The target is a bacterial 3'-5' exoribonuclease.

Target sequence: MSRLWFDTEFIDDGRRIELLSIGVVRDDGATYYAEPIEADREAVNPWVRENVLPKLCGPQKARHEIAADLVAFAGANPEWWAYYADYDWVALCQLFGPMVDLPSGWPMFCRDLEQLAVDLGIDIESSVPPSGQHHALADAEWTRAAWDFCQSVKLGSESVL

Starting nanobody (VHH), numbered sequentially along the chain: QVQLVESGGGLVQPGGSLRLSCAASGFKLDSDGVRNTGWFRQAPGQGLEAVAAILGDGDYTYYADSVKGRFTISRDNSKNTLYLQMNSLRAEDTAVYYCAALIQDEDDSGKLEKYWGQGTLVTVSS

Predicted starting complex, target first:
Amino acid sequence: MSRLWFDTEFIDDGRRIELLSIGVVRDDGATYYAEPIEADREAVNPWVRENVLPKLCGPQKARHEIAADLVAFAGANPEWWAYYADYDWVALCQLFGPMVDLPSGWPMFCRDLEQLAVDLGIDIESSVPPSGQHHALADAEWTRAAWDFCQSVKLGSESVL
Amino acid sequence: QVQLVESGGGLVQPGGSLRLSCAASGFKLDSDGVRNTGWFRQAPGQGLEAVAAILGDGDYTYYADSVKGRFTISRDNSKNTLYLQMNSLRAEDTAVYYCAALIQDEDDSGKLEKYWGQGTLVTVSS
């Protein structure tokens, strides 16, 4: 089992979510980053154009190549984490088609760092301020660091040592 | 064997300063398996509180709201030592301070283990 933290940048027009970039950090510290070449970068809203597009620096790959890369990177029985994960998970899953076509051994749900933080009584952005980079890999690295902080609090609060 | 040893606690007046040290042995603070290192405290009759931590290769830090601007966490990898500089101390900072490390198990389990020092007492009293 591998644990993965990821983030995406995407187009959201209120009806569709379209992946612009994905960044992933694995529990051994390895990283993955890619930008779908098929993305319609001219269809982005002004905020994405101003804050996200300038940060896209490649590599660009076909969606099917990114899907294959993620299967190899995640390994068997991955555990996926993201921050406010709902749209990130949809964007990732769409690389494989409908949800039921996810790779064998993959979960049908993503774990949400915000849910973990809320359950622990942590305001995670106040506790571990994000870099504000609006880059999927940098944000995934923050997600792992913030997750690690939540684990420290959780294990401290449950300590019977 | 993983070991953390705190020092530098003591009695200090309000407004004073102390520097806590945590010497680590049996592992390197900058090794890939060390997910974070930091300080917790426990005041009499209270639960443990996270005070400060160094996260993700040092790219991120945590400070409790009650200590922001007054406390600074740092580490010296050449001495394998974690520090907590405590300035402008207040009576409510009185507690036993513990050094802690979150370390990833080296096998395939991905299990996280938390290691603690013995604690050092800080008393802030006039």

All structures and binding outcomes here came from computational prediction rather than measurement.

## Variant 1: Arg35Glu

This edit reversed the charge of Arg35 in CDR1, which lay against target Arg144 and formed a salt bridge with target Asp148. The predicted interaction with the target suffered greatly, and the edit was dropped. The variant could not be placed reliably, but glutamate would probably have repelled the aspartate that arginine attracted.

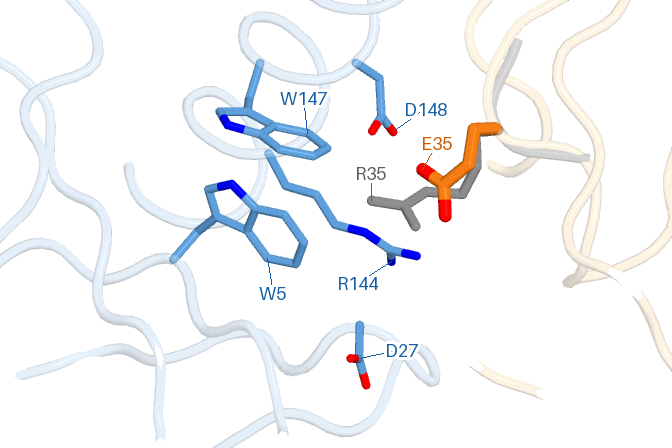
Arg35Glu laid onto the parent pose, with the old side chain gray, the new one orange, and target Trp5, Asp27, Arg144, Trp147 and Asp148 blue. These views use one predicted model apiece and draw its polar contacts as dashes; the text follows the consensus of the predictions, so the two can differ.

## Variant 2: Leu55Phe

Leu55 in CDR2, which rested on target Val128 and Phe149, became phenylalanine. Predicted binding moved sharply downward, and leucine stayed. No dependable pose emerged; the rigid ring may have been too bulky for this hydrophobic patch.

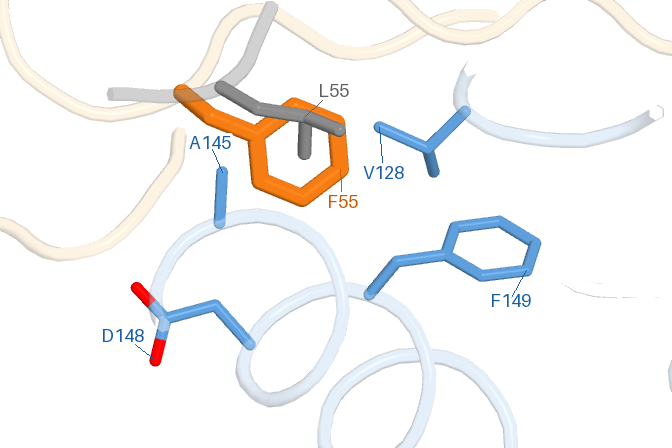
Leu55Phe beside target Val128, Ala145, Asp148 and Phe149.

## Variant 3: Leu55Ile

The same leucine against target Val128 and Phe149 was exchanged for its isomer, isoleucine. Modeled association was strongly disfavored relative to the parent sequence, and the edit was discarded. The binding geometry was again uncertain. Together with the phenylalanine result, this suggested that the patch needed leucine's shape as well as its hydrophobicity.

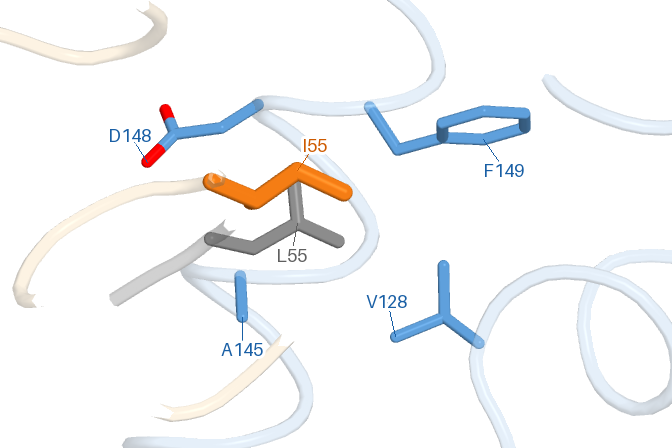
Leu55Ile beside target Val128, Ala145, Asp148 and Phe149.

## Variant 4: Arg35Gly

This edit removed the CDR1 side chain that touched target Arg144 and paired with target Asp148. The parent sequence was predicted to be the far better binder and was retained. The variant had no trustworthy pose. Losing the salt bridge and packing could explain the drop even without charge reversal, although glycine may also have loosened the loop.

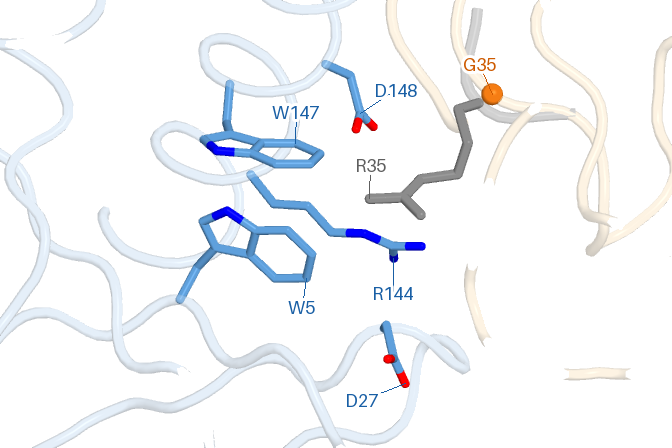
Arg35Gly laid onto the parent pose near target Asp27, Arg144 and Asp148.

## Variant 5: Leu112Asn

Leu112 in CDR3, which lay against target Trp147 and Gln151, became asparagine. Modeling suggested that this loosened binding greatly, so leucine was kept. New contacts could not be assigned, but a small polar amide was probably a poor partner for the broad tryptophan ring.

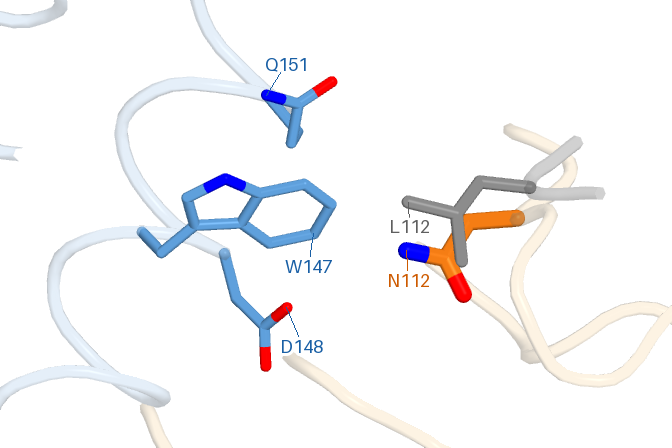
Leu112Asn beside target Trp147, Asp148 and Gln151.

## Variant 6: Ser109Leu

Leucine replaced Ser109, a CDR3 residue with no consistent target contact. The predicted interaction benefited, and this variant became the parent sequence. Leu109 packed against target Asp28, so the longer side chain probably helped by reaching surface that serine had left uncovered.

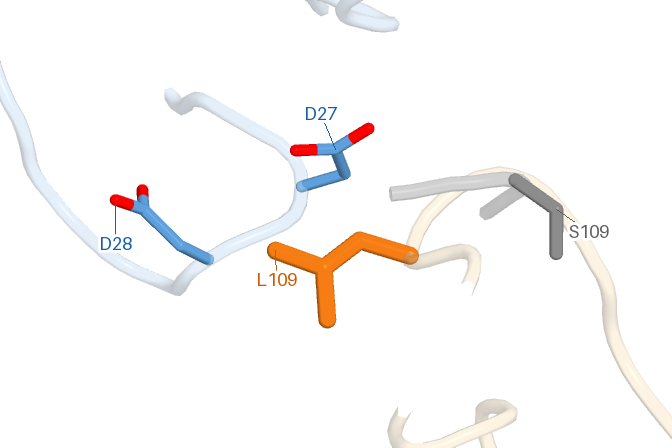
Ser109Leu near target Asp27 and Asp28, with the earlier binder laid onto the new pose.

## Variant 7: Thr61Ser

Thr61 in CDR2, which only grazed target Ser127 and Pro129, was trimmed to serine. Predicted binding showed no clear movement either way, and the edit was not kept. Ser61 brushed the same residues and target Val128, suggesting that the lost methyl group mattered little. Binder Arg35 gained a salt bridge with target Asp27, without evident benefit.

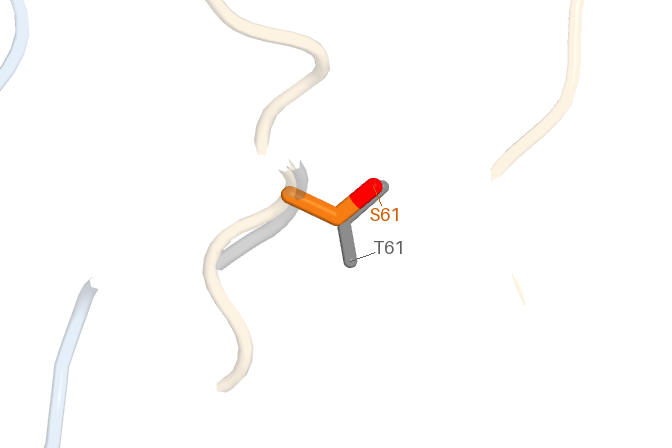
Thr61Ser, with no target residue near enough to be drawn.

## Variant 8: Leu109Gly

The recently added Leu109, which touched target Asp28, became glycine. Computed association was disfavored relative to the parent sequence, so leucine remained. Gly109 made no lasting contact, and neighboring binder Gly110 lost its backbone hydrogen bond to target Arg3. Leucine may therefore have both supplied packing and helped position the loop.

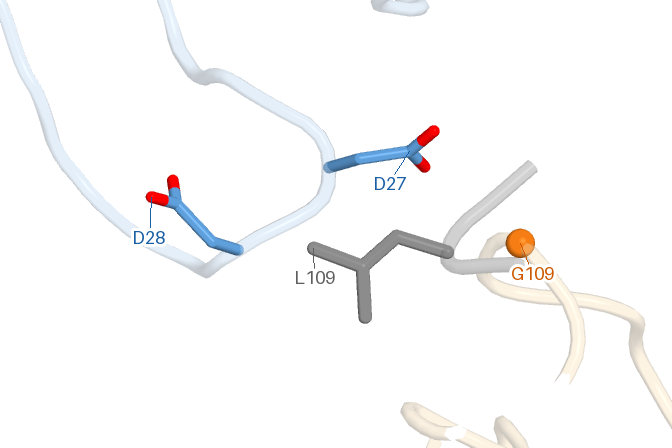
Leu109Gly beside target Asp27 and Asp28.

## Variant 9: Arg35Leu

Leucine took the place of binder Arg35, which contacted target Arg144 and Asp148. The parent sequence was expected to remain much the better binder and was left unchanged. No credible pose was obtained, but hydrophobic bulk apparently could not replace arginine's reach and positive charge.

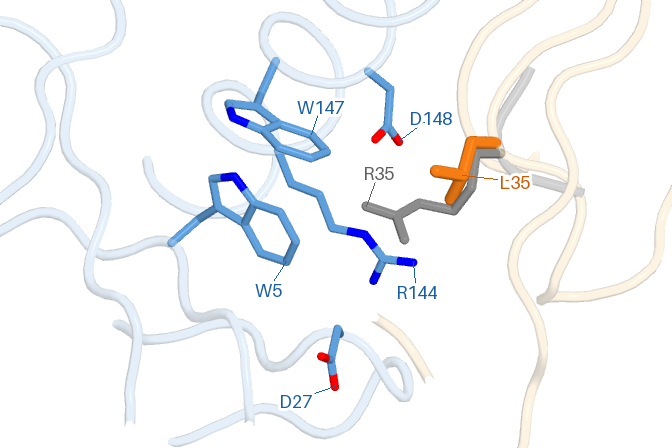
Arg35Leu laid onto the parent pose near target Arg144, Trp147 and Asp148.

## Variant 10: Gly110Leu

Gly110 in CDR3, whose backbone hydrogen-bonded to target Arg3, was given a leucine side chain. The modeled complex suggested tighter binding, and the edit joined the parent sequence. Leu110 kept the hydrogen bond and settled against target Met1, Ser2, Arg3 and Asp27, while binder Leu48 gained contact with target Val160. The benefit probably came from adding packing around an intact backbone interaction.

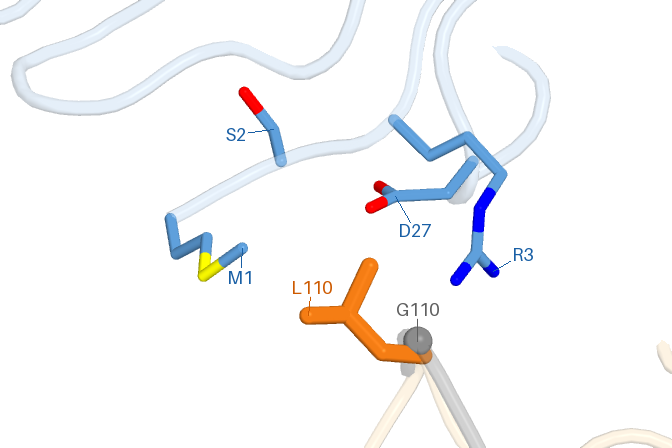
Gly110Leu beside target Met1, Ser2, Arg3 and Asp27.

## Variant 11: Leu102Phe

Leu102 in CDR3, which sat against target Asp148, was enlarged to phenylalanine. The predicted interaction suffered, and the edit was dropped. The ring met target Ser152 and Leu155 instead, and binder Lys114 gained a hydrogen bond to the latter's backbone. However, binder Leu112 lost target Trp147 and Gln151, and binder Leu48 lost target Val160. Accommodating the ring seemed to cost more than it added.

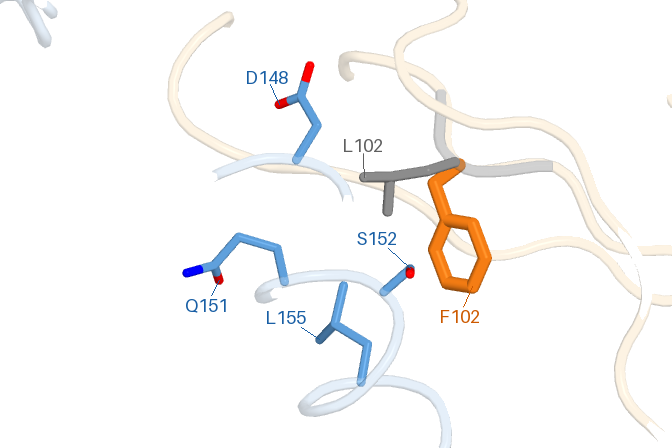
Leu102Phe beside target Asp148, Gln151, Ser152 and Leu155.

## Variant 12: Gly56Arg

Arginine replaced Gly56 in CDR2, which had scarcely reached target Ala145. Predicted binding went down, and glycine was retained. Yet Arg56 packed against target Glu141 and Ala145 and formed a salt bridge with the glutamate, and binder Leu55 also reached that alanine. These gains did not explain the result; loop strain or the cost of desolvating arginine may have outweighed them.

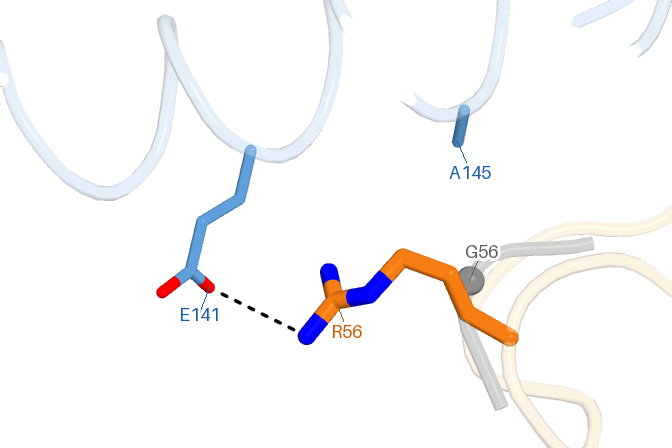
Gly56Arg beside target Glu141 and Ala145.

## Variant 13: Gln104Tyr

Gln104 in CDR3, which hydrogen-bonded to the backbone of target Asp27, became tyrosine. For this binder, predicted association was heavily disfavored relative to the parent sequence, which stood. The complex was too uncertain to interpret, though a bulky, rigid ring plausibly could not reproduce the flexible amide's hydrogen bond.

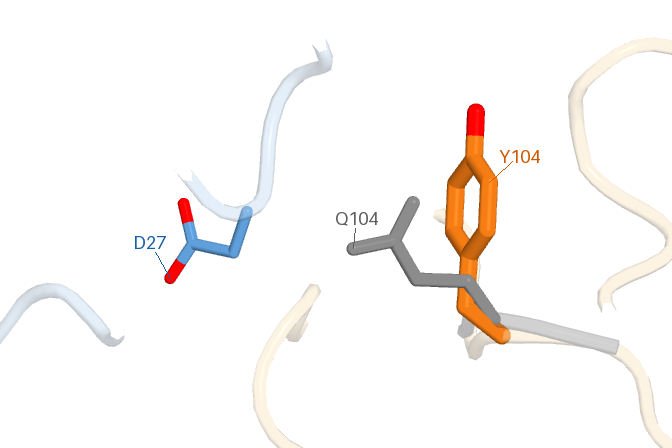
Gln104Tyr beside target Asp27.

## Variant 14: Arg35Gln

Binder Arg35, next to target Arg144 and paired with target Asp148, was changed to polar but neutral glutamine. The parent sequence was predicted to outperform this variant by a wide margin and was kept. Once more, no reliable pose emerged. With glutamate, glycine and leucine faring similarly, the simplest inference was that this site needed a long, positively charged side chain, despite the nearby target arginine.

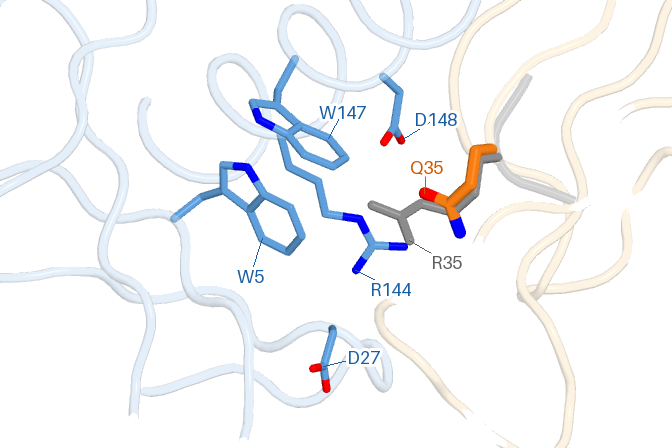
Arg35Gln laid onto the parent pose near target Asp27, Arg144 and Asp148.

## Variant 15: Asn36Val

Valine replaced Asn36 in CDR1, which hydrogen-bonded to target Ser152 and the backbone of target Asp148. The modeled complex pointed to tighter binding, and the edit was carried forward. Val36 packed against both residues, while binder Leu102 shifted from target Asp148 to target Gln151 and Ser152. A compact nonpolar group may have fitted this helix surface at a lower desolvation cost than the amide.

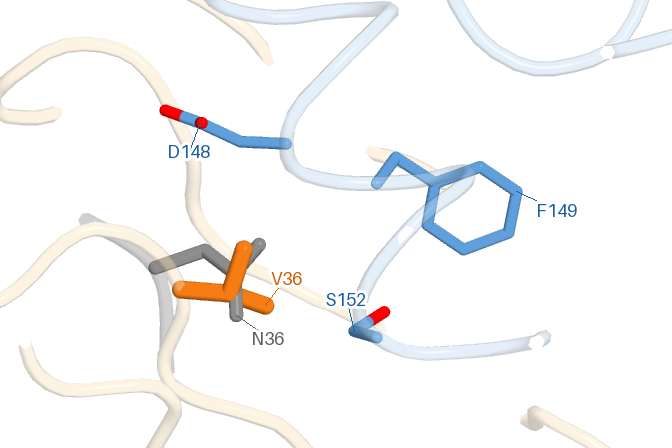
Asn36Val beside target Asp148, Phe149 and Ser152.

## Variant 16: Lys114Leu

Lys114 in CDR3, which touched target Leu155 and hydrogen-bonded to the backbone of target Ser152, became leucine. The predicted interaction benefited, making this the new parent sequence. Leu114 gave up the hydrogen bond but lay against both residues, probably suiting the nonpolar target leucine better than lysine had.

Elsewhere, binder Leu48 and Tyr98 reached target Leu161, and binder Tyr60 reached target Pro130. Binder Leu102 lost target Gln151 and Ser152, and binder Leu112 also lost that glutamine, so a wider resettling may have contributed.

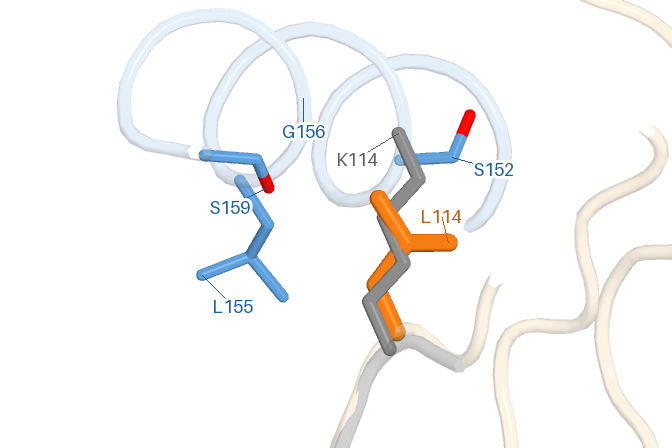
Lys114Leu beside target Ser152, Leu155, Gly156 and Ser159.

## Variant 17: Ala53Gln

Ala53 in CDR2, in only glancing contact with target Phe149, was lengthened to glutamine. The variant was predicted to roughly match the parent sequence as a binder and was not adopted. Gln53 packed against that phenylalanine and hydrogen-bonded to target Ser152, but binder Ala50 lost target Phe149 and binder Tyr60 lost target Pro130. The gains and losses may have canceled.

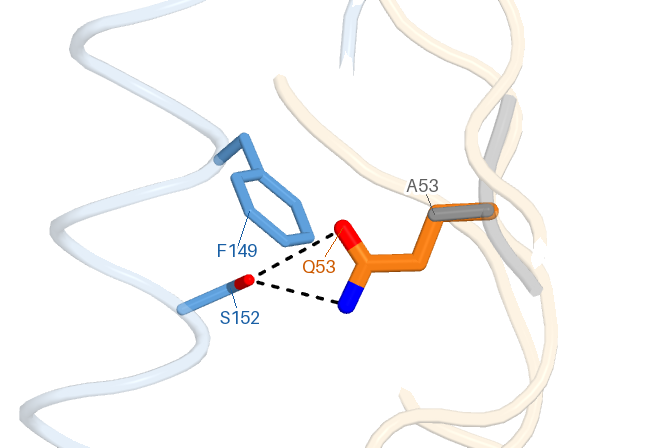
Ala53Gln beside target Phe149 and Ser152.

## The resulting design

The best design was variant 16, carrying Asn36Val/Ser109Leu/Gly110Leu/Lys114Leu. It was predicted to bind far better than the starting nanobody, and its interface was modeled with confidence.

Final sequence: QVQLVESGGGLVQPGGSLRLSCAASGFKLDSDGVRVTGWFRQAPGQGLEAVAAILGDGDYTYYADSVKGRFTISRDNSKNTLYLQMNSLRAEDTAVYYCAALIQDEDDLLKLELYWGQGTLVTVSS

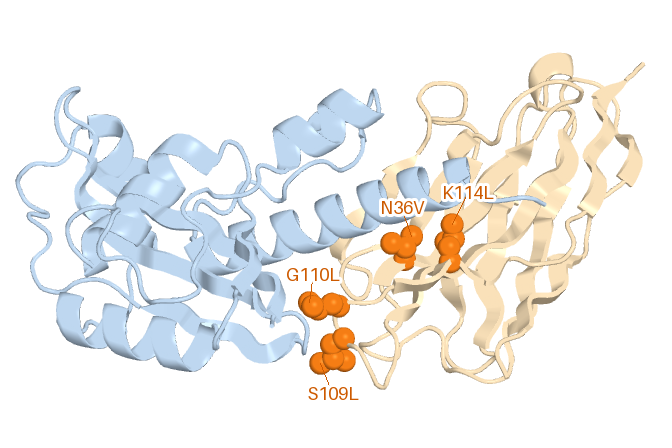
The whole final complex, with the target pale blue, the binder pale orange and the side chains of Asn36Val/Ser109Leu/Gly110Leu/Lys114Leu as orange spheres.

## What the predictions favored

The predictions favored keeping binder Arg35 as a long cation against target Asp148, binder Leu55 on target Val128 and Phe149, binder Gln104 as a hydrogen-bond partner for the backbone of target Asp27, and binder Leu112 as a nonpolar cover for target Trp147. The binder's aromatic Phe40, Tyr60, Tyr62, Tyr98 and Trp116 also lined the interface, but were never varied.

Predicted gains came from aliphatic side chains around those anchors. Leucines at binder positions 109 and 110 reached target Asp28 and the target's N-terminus, while valine at 36 and leucine at 114 fitted the target helix around Ser152.

The predictions disfavored removing the positive charge at binder position 35, changing leucine's shape at 55, introducing the aromatic rings tried at 102 and 104, and placing arginine at 56, glycine at 109 or asparagine at 112. An extra salt bridge or hydrogen bond did not ensure a gain. Overall, they favored moderately sized nonpolar additions that left the existing anchors in place.